# A nanobody against a phage tail assembly protein

The surface we are looking at belongs to a phage tail assembly protein from Streptosporangiaceae, possibly just one domain of it. Our binder, a nanobody, covered a hydrophobic patch between helices and a strand, and reached along the acidic loop beyond. Every structure and binding effect you will meet here was computed, and none was measured.

The target: MAKIHIGDDSVEFDLNHLPLHEGIALQKATGWRIKQLVEALQDGDMLAIAGLAWLALKRMGKDVTFADIESGVYPIDLASISVDVEEEPDPSLNGEAKTSPANA

The starting nanobody: QVKLEESGGGLVQAGGSLRLSCAASGSFFIFFSMGWFRQAPGKEREFVADIRYNNGKTYYADSVKGRFTIYRDNYKNTVYLQMNSLKPEDTAVYYCNALNLLTRQDYWGQGTQVTVSS

Backbone model:
Amino acid sequence: MAKIHIGDDSVEFDLNHLPLHEGIALQKATGWRIKQLVEALQDGDMLAIAGLAWLALKRMGKDVTFADIESGVYPIDLASISVDVEEEPDPSLNGEAKTSPANA
Amino acid sequence: QVKLEESGGGLVQAGGSLRLSCAASGSFFIFFSMGWFRQAPGKEREFVADIRYNNGKTYYADSVKGRFTIYRDNYKNTVYLQMNSLKPEDTAVYYCNALNLLTRQDYWGQGTQVTVSS
């Protein structure tokens, strides 16, 4: 499960298992379908990145609209946005994740 | 389209050093981890090292800890693997890997040969 960080706050996030209401909200706000959003993120599209950040902020309980982010009323430093995974890289050949990282 | 280009492989005597480079292009890499795997003839590909793009956290296979160092140059979107105290057992093709942490899609370079002579 990936985590999205915005500054010191973080939330778990999985684009493959996005609740329908979040997918609808994101599509309405950005105009992107989920597949197109993923491609836009890979291209560094600022609107796509703003959509991801907005959804993360909503999950964190922040009362922020997408318009607040677009306008800069709620400012976000791009450098404060990051993603990680909890699992250490799997030392196996194919890198497939295990459910237990405790193996030494 | 994501492209990974490895360089820096070669022939070196045991105890020597090499530095591998992996230049990444064709994507916005703040959501990626990048790293190295290796494959010796007749063996399965194995993990070597990984670095997270945005926070710089590093991970190493036990077999290379203390000898190899992974680091990056964010201006060039390039990841390096400094390999010191090389052993014949380190002989392999080294592959650069980039993993999009949001989509779990990964990308691979073509590989660069490292040969450590005894």

Numbering runs sequentially along each chain, with no antibody scheme. At the outset, the binder's F28 and F31 in CDR1 and L101 and L102 in CDR3 lay against hydrophobic target residues, including I49, L52 and V83, while CDR2 followed the strand into the loop. Each candidate was made from the best design so far, which we will call the baseline.

## The acidic loop and the helix at Q42

We began with D50G, whose complex was predicted to be looser than the baseline's. The binder's D50, in CDR2, had only grazed target P89, and with glycine the nanobody could not be placed reliably. So faint a contact hardly explains the result; perhaps the aspartate supported the binder's own structure.

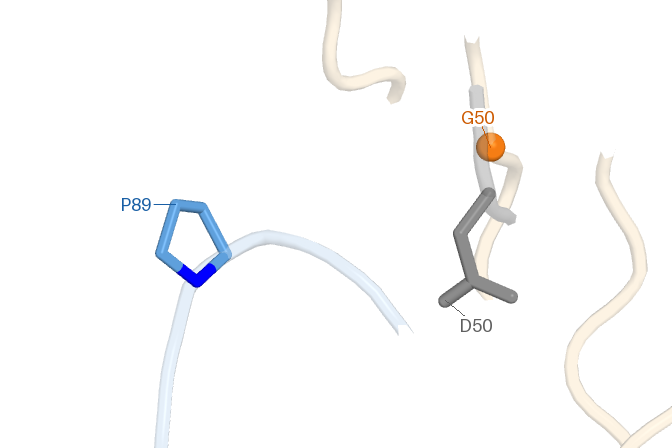
D50G near target P89, with the old side chain gray, the new one orange and target residues blue, as in all the close-ups. Each close-up shows one of several predicted models, with close polar atoms joined by dashes; the discussion ignores those that don't recur across predictions.

The S27E/F28R/N54D candidate came next, and its predicted binding was judged worse. In CDR1, S27 and F28 had hydrogen-bonded to the backbone of target Q42, with the ring resting on target G44 and I49; in CDR2, N54 had touched target S82. No dependable pose emerged. Arginine seems a poor substitute for a ring on a nonpolar patch, though any of the mutations could have been responsible.

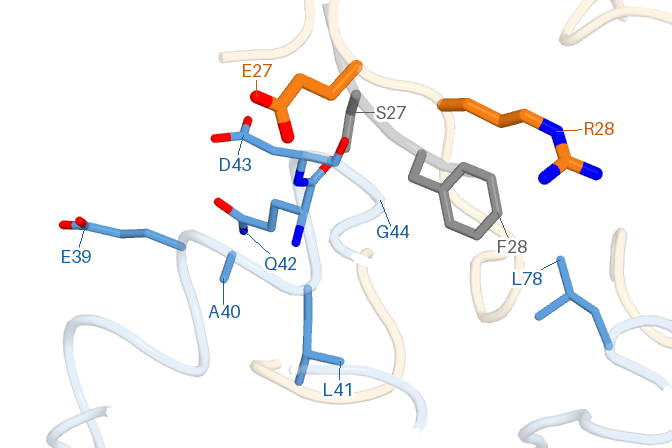
F28R and S27E laid onto the earlier design's pose, beside target L41, Q42, D43 and G44.

Next to the baseline, S27I was predicted to bind better. Isoleucine gave up the serine's hydrogen bond and merely brushed target Q42, but the pose shifted and the binder's F32 came to rest on that glutamine. The benefit was probably indirect, perhaps through the shape of CDR1. S27I was carried forward.

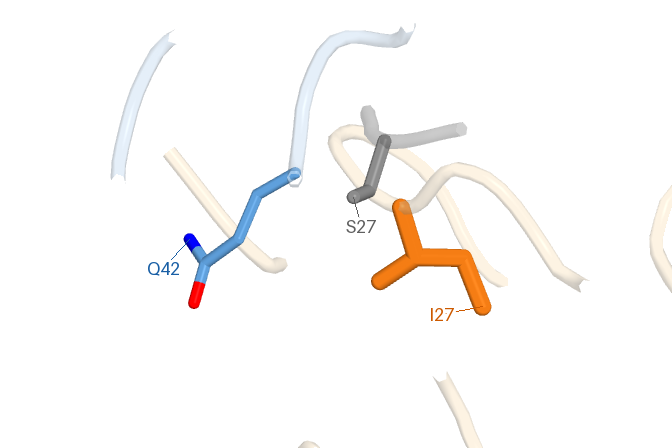
S27I beside target Q42.

With G26P/Y59S/L99P, the complex was expected to be far looser. The binder's Y59 had lain against target E88 and P89, whereas G26 only skimmed target Q42 and D43, and L99 had no stable partner. The candidate had no trustworthy pose. Losing the ring may have mattered, as may forcing prolines into CDR1 and CDR3.

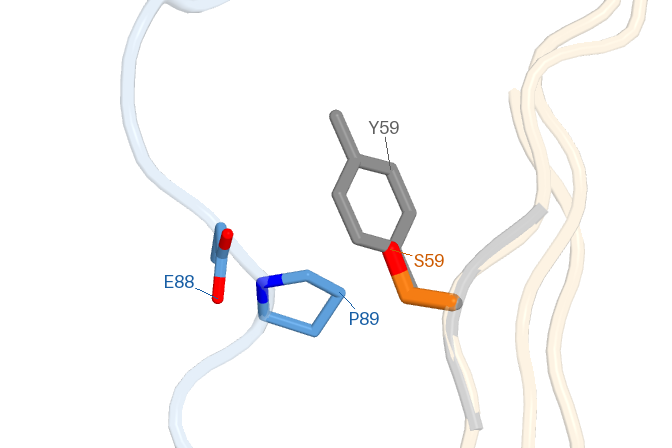
Y59S laid onto the earlier design's pose, beside target E88 and P89.

We then compared I27N/N54D/T103A with the baseline, and its computed binding was far worse. The binder's N54 had by now been hydrogen-bonding to target D84, and T103 in CDR3 touched target V38. The new arrangement was uncertain. An aspartate facing D84 would plausibly be repelled, but the candidate also gave up I27 and trimmed T103.

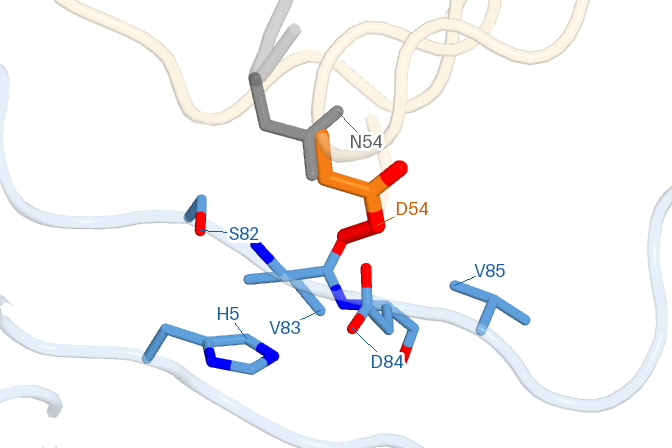
N54D among target H5, S82, V83, D84 and V85.

Beside the baseline, N54L/L99R/N100D was predicted to bind far worse, and its placement was unresolved. Leucine could not repeat the hydrogen bond from the binder's N54 to target D84. Meanwhile, CDR3 gained charges at position 99 and at N100, which had hydrogen-bonded to target Q42. We could not separate these effects.

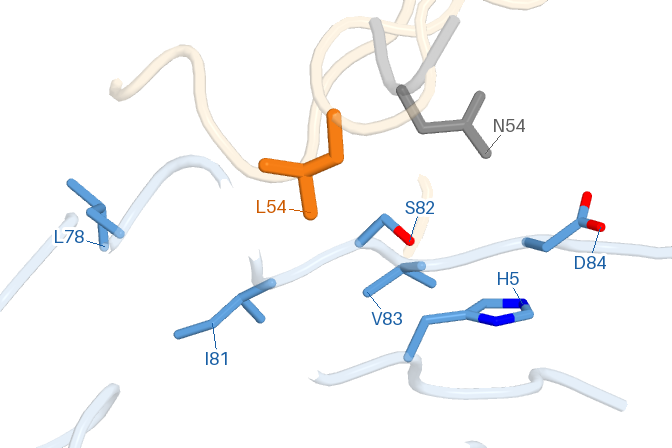
N54L near target H5, S82, V83 and D84.

The complex bearing I27S/N100D/L102A was modelled as far looser, without a settled pose. The binder's L102 had nestled against target L15 and V83, and alanine would likely leave a gap there. Yet I27 and the N100 amide, both next to target Q42, were replaced too.

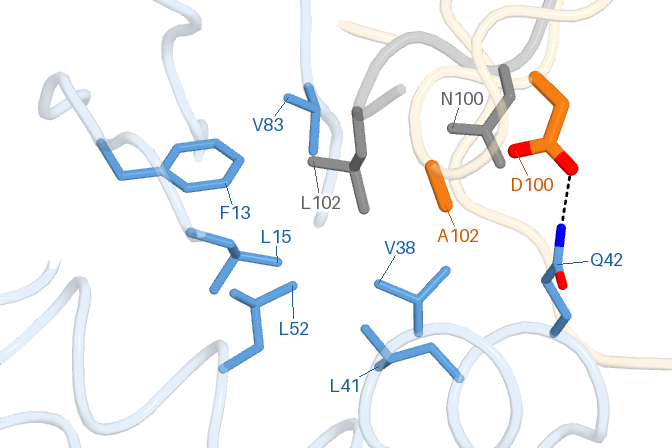
L102A and N100D, with target L15, L41, Q42 and V83 among the surrounding residues.

I27Y was assessed on its own, and its predicted binding was worse. The light touch of the binder's isoleucine on target Q42 gave way to an uncertain pose. Greater bulk, it seems, was not what this position needed.

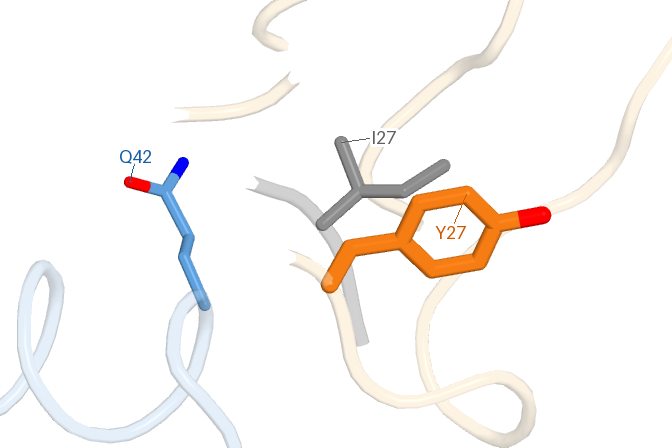
I27Y beside target Q42.

## The strand edge and its surroundings

Next to the baseline, I30T/T103N/Q105L was predicted to bind better. In CDR1, I30 had hardly reached target I81 and V83. Threonine hydrogen-bonded to the I81 backbone, leaned on S82 and paired its own backbone with that of V83. As the pose shifted, the binder's F31 gained target I81 and S82, and Y53 bonded to the backbone of target A79, while L102 left target L15.

The binder's N103 kept the contact with target V38, and position 105 still had no lasting partner. That made threonine the likeliest contributor, though it was not tested alone. All three mutations joined the baseline.

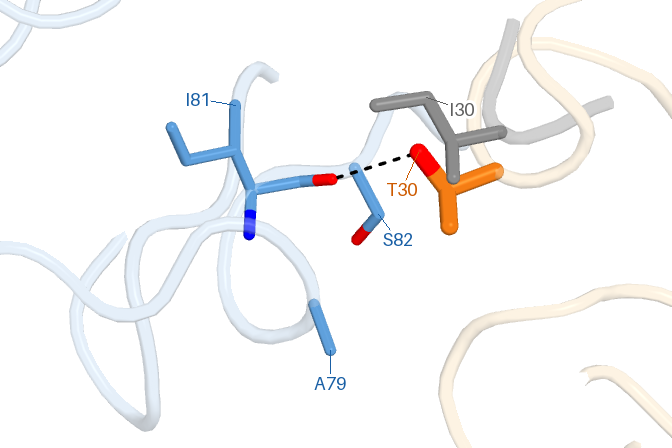
I30T beside target A79, I81 and S82.

With I27S alone, the complex was expected to be far looser. Restoring the binder's original serine left no reliable pose, although isoleucine had scarcely touched target Q42. Here you can see how a contact map may understate a residue: I27 presumably helped hold CDR1 in shape.

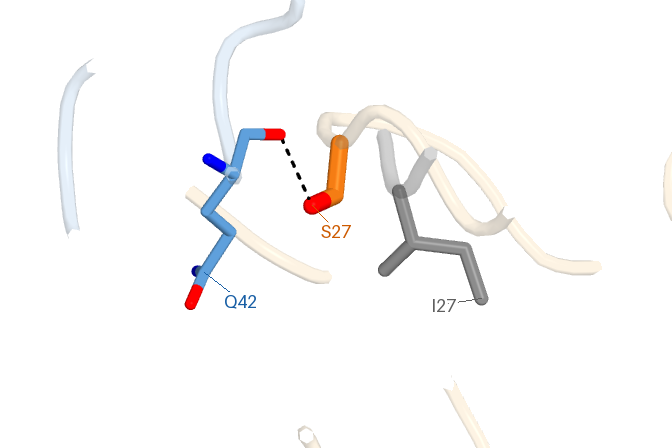
I27S beside target Q42.

We weighed T30N/L99E/Y107F against the baseline, and its predicted binding was far better. The binder's N30 kept the threonine's contacts and added a hydrogen bond to the backbone of target L78. In CDR3, E99 formed a salt bridge with target K98, where leucine had found no partner, and F107 stayed against target Q42 without the tyrosine's hydrogen bond.

The binder also lost contacts from F47 to target P91 and from N54 to target S82. The longer amide and the new charge pair plausibly outweighed those losses, in unknown shares. All three mutations were kept.

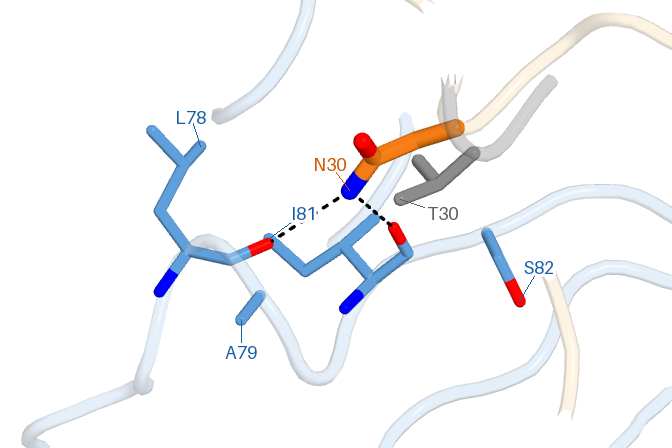
T30N beside target L78, A79, I81 and S82.

Compared with that baseline, G26A/N30R/F31Y was predicted to bind far worse, with no clear placement. The binder's F31 had been surrounded by target L41, I49, L52, I81, S82 and V83, a largely oily setting for a tyrosine hydroxyl. Arginine might also have disrupted the backbone bonds made by N30, and we could not rule out a cost from G26A.

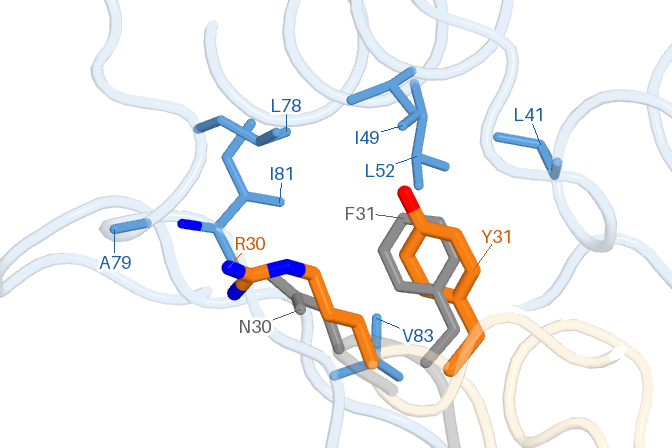
F31Y and N30R among target L41, I49, L52, L78, I81 and V83.

## The rim around Q42 and D43

The complex with F107N was predicted to be about as tight as the baseline's. The binder lost the ring's contact with target Q42, while its framework residue W108 picked up target K98. Either the ring contributed little or the new contact compensated. The baseline kept F107.

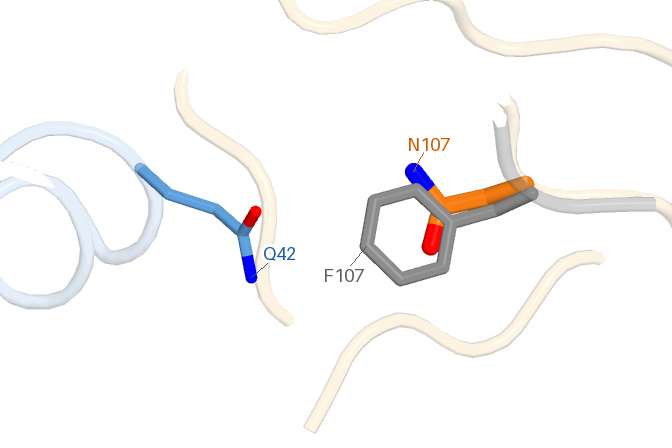
F107N near target Q42.

G26H was then evaluated, and its computed binding was better. The binder's glycine had only skirted target Q42 and D43, whereas histidine lay against D43 and hydrogen-bonded to it. A side chain able to donate to a carboxylate apparently suited this rim, and H26 entered the baseline.

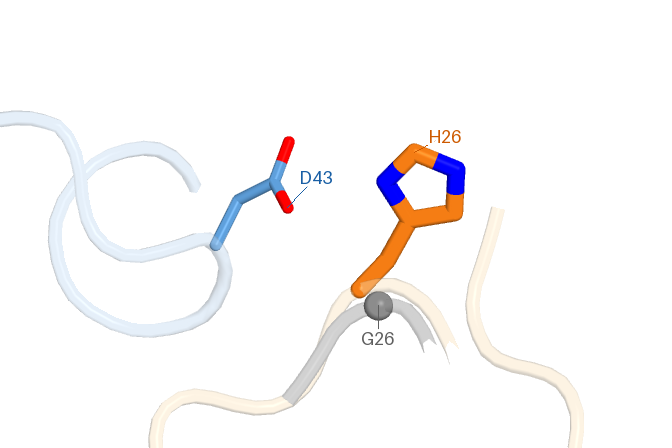
G26H beside target D43.

## The hydrophobic patch and its borders

Next to the baseline, N30Y/L101I/L102W was predicted to bind far worse. The binder's L101 had run along target V83, D84 and V85, and L102 had fitted against target F13, L41 and V83. The candidate found no convincing pose. Tryptophan may have crowded the patch, but L101 was also reshaped and the N30 amide removed.

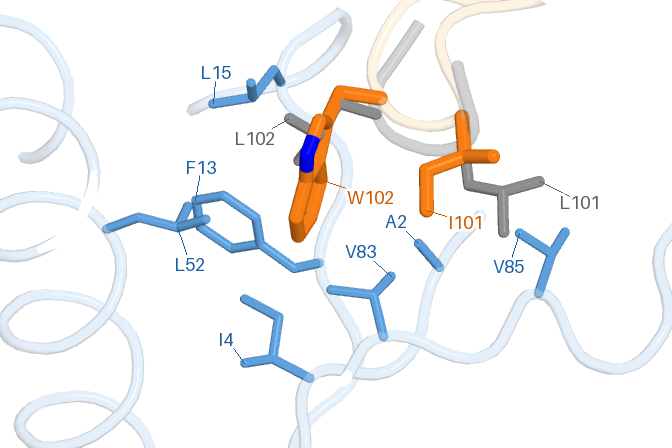
L102W and L101I near target F13, L15, L52, V83 and V85.

With F32L, the complex was modelled as far looser. The binder's F32 had rested on target Q42, but leucine held no consistent contact, and H26 lost its hold on target D43 too. The flat ring probably both covered the glutamine and positioned the neighboring part of CDR1.

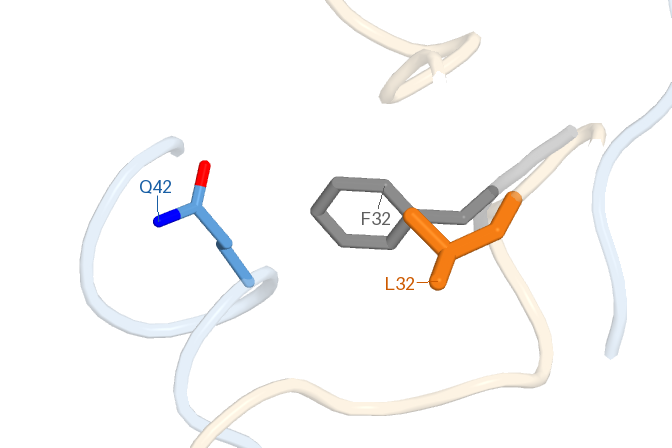
F32L near target Q42.

We put N30I against the baseline, and its predicted binding was far worse. Isoleucine only grazed target I81 and V83, and the backbone bonds of N30 disappeared. The binder's F31 left target I81 and S82, and R52 lost its salt bridge with target D84. New contacts, from N54 to target D84 and from L102 to target I4 and L15, evidently did not compensate.

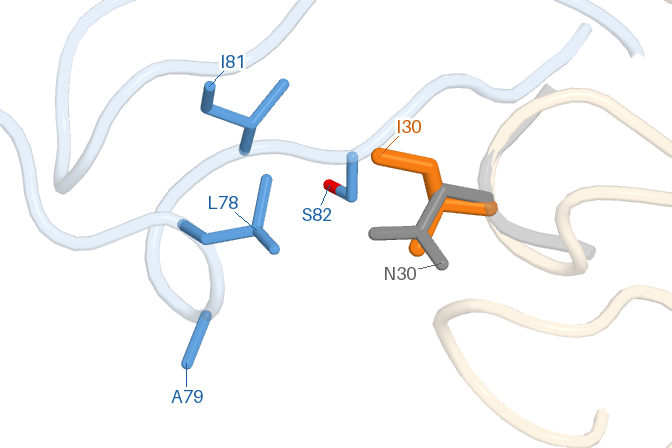
N30I beside target L78, A79, I81 and S82.

Relative to the baseline, N30V/L101E/L102W was expected to bind far worse, and its pose was indeterminate. Valine lacked the amide that had bonded to the target backbone, glutamate brought negative charge toward target D84, and tryptophan enlarged the side chain facing target F13 and L41. Any of these could have hurt.

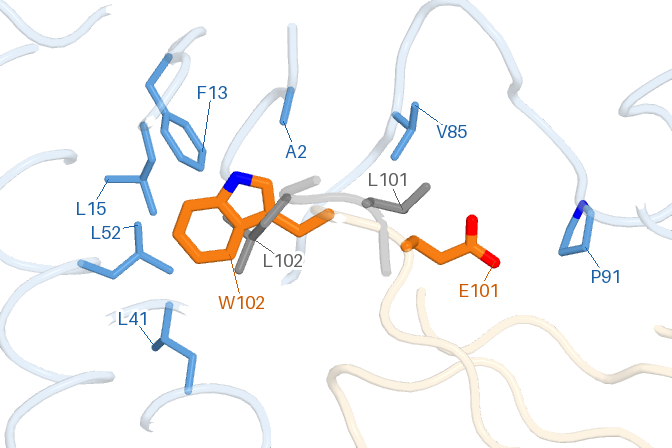
L102W and L101E near target F13, L15, L41, L52 and V85.

The complex bearing N30L was predicted to be far looser. Leucine touched target I81 but made none of the asparagine's hydrogen bonds. The binder's F31 again left target I81 and S82, and V2 left target Q42, although N54 gained a bond to the backbone of target V83 and L102 engaged target L15. Since leucine is close to asparagine in size, polarity was probably what this position required.

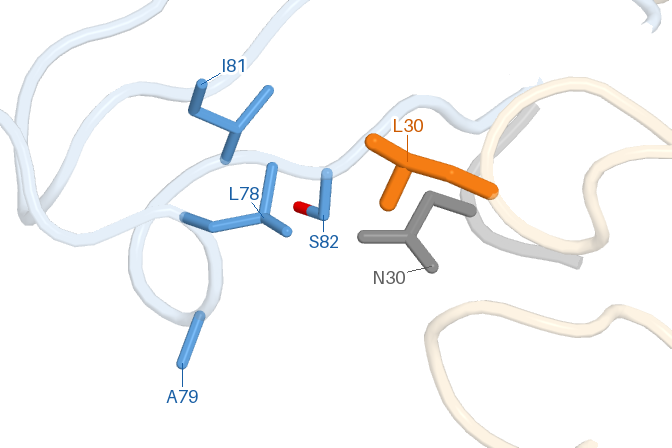
N30L beside target L78, A79, I81 and S82.

## The whole interface

The best design overall was therefore the one that emerged with G26H. It carried G26H/S27I/I30N/L99E/T103N/Q105L/Y107F relative to the start, and was predicted to bind far better, with a confidently modelled interface.

Its sequence: QVKLEESGGGLVQAGGSLRLSCAASHIFFNFFSMGWFRQAPGKEREFVADIRYNNGKTYYADSVKGRFTIYRDNYKNTVYLQMNSLKPEDTAVYYCNAENLLNRLDFWGQGTQVTVSS

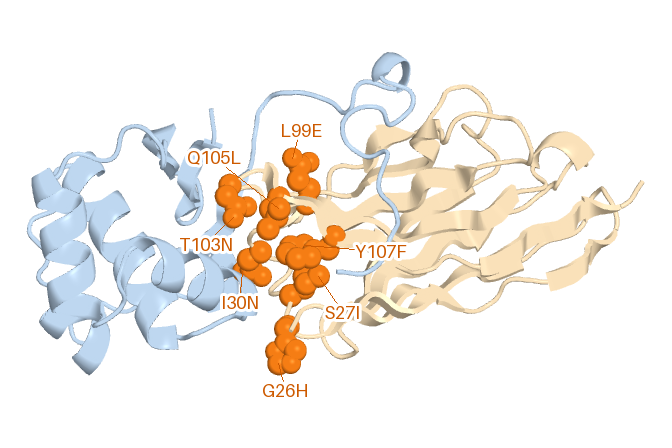
The whole final complex, target pale blue and binder pale orange, with side chains that differ from the start as orange spheres.

So what did this target want? The predictions favored a hydrophobic center bordered by well-placed polar groups. The clearest evidence came from CDR1: histidine at 26 to meet target D43, isoleucine at 27, asparagine at 30 to bond with the backbone of target L78 and I81, and phenylalanine at 32 over target Q42.

The binder's F28, F31, L101 and L102 covered the hydrophobic patch, while N54 and N100 supplied hydrogen bonds and E99 paired with target K98. These looked worth keeping, though they were only changed alongside other mutations. Position 107 tolerated losing its ring.

The predictions argued against aliphatic side chains at 30, serine or tyrosine at 27, leucine at 32 and glycine at 50. More tentatively, they disfavored acids facing target D84, prolines at 26 and 99, and either shrinking or enlarging the leucine at 102.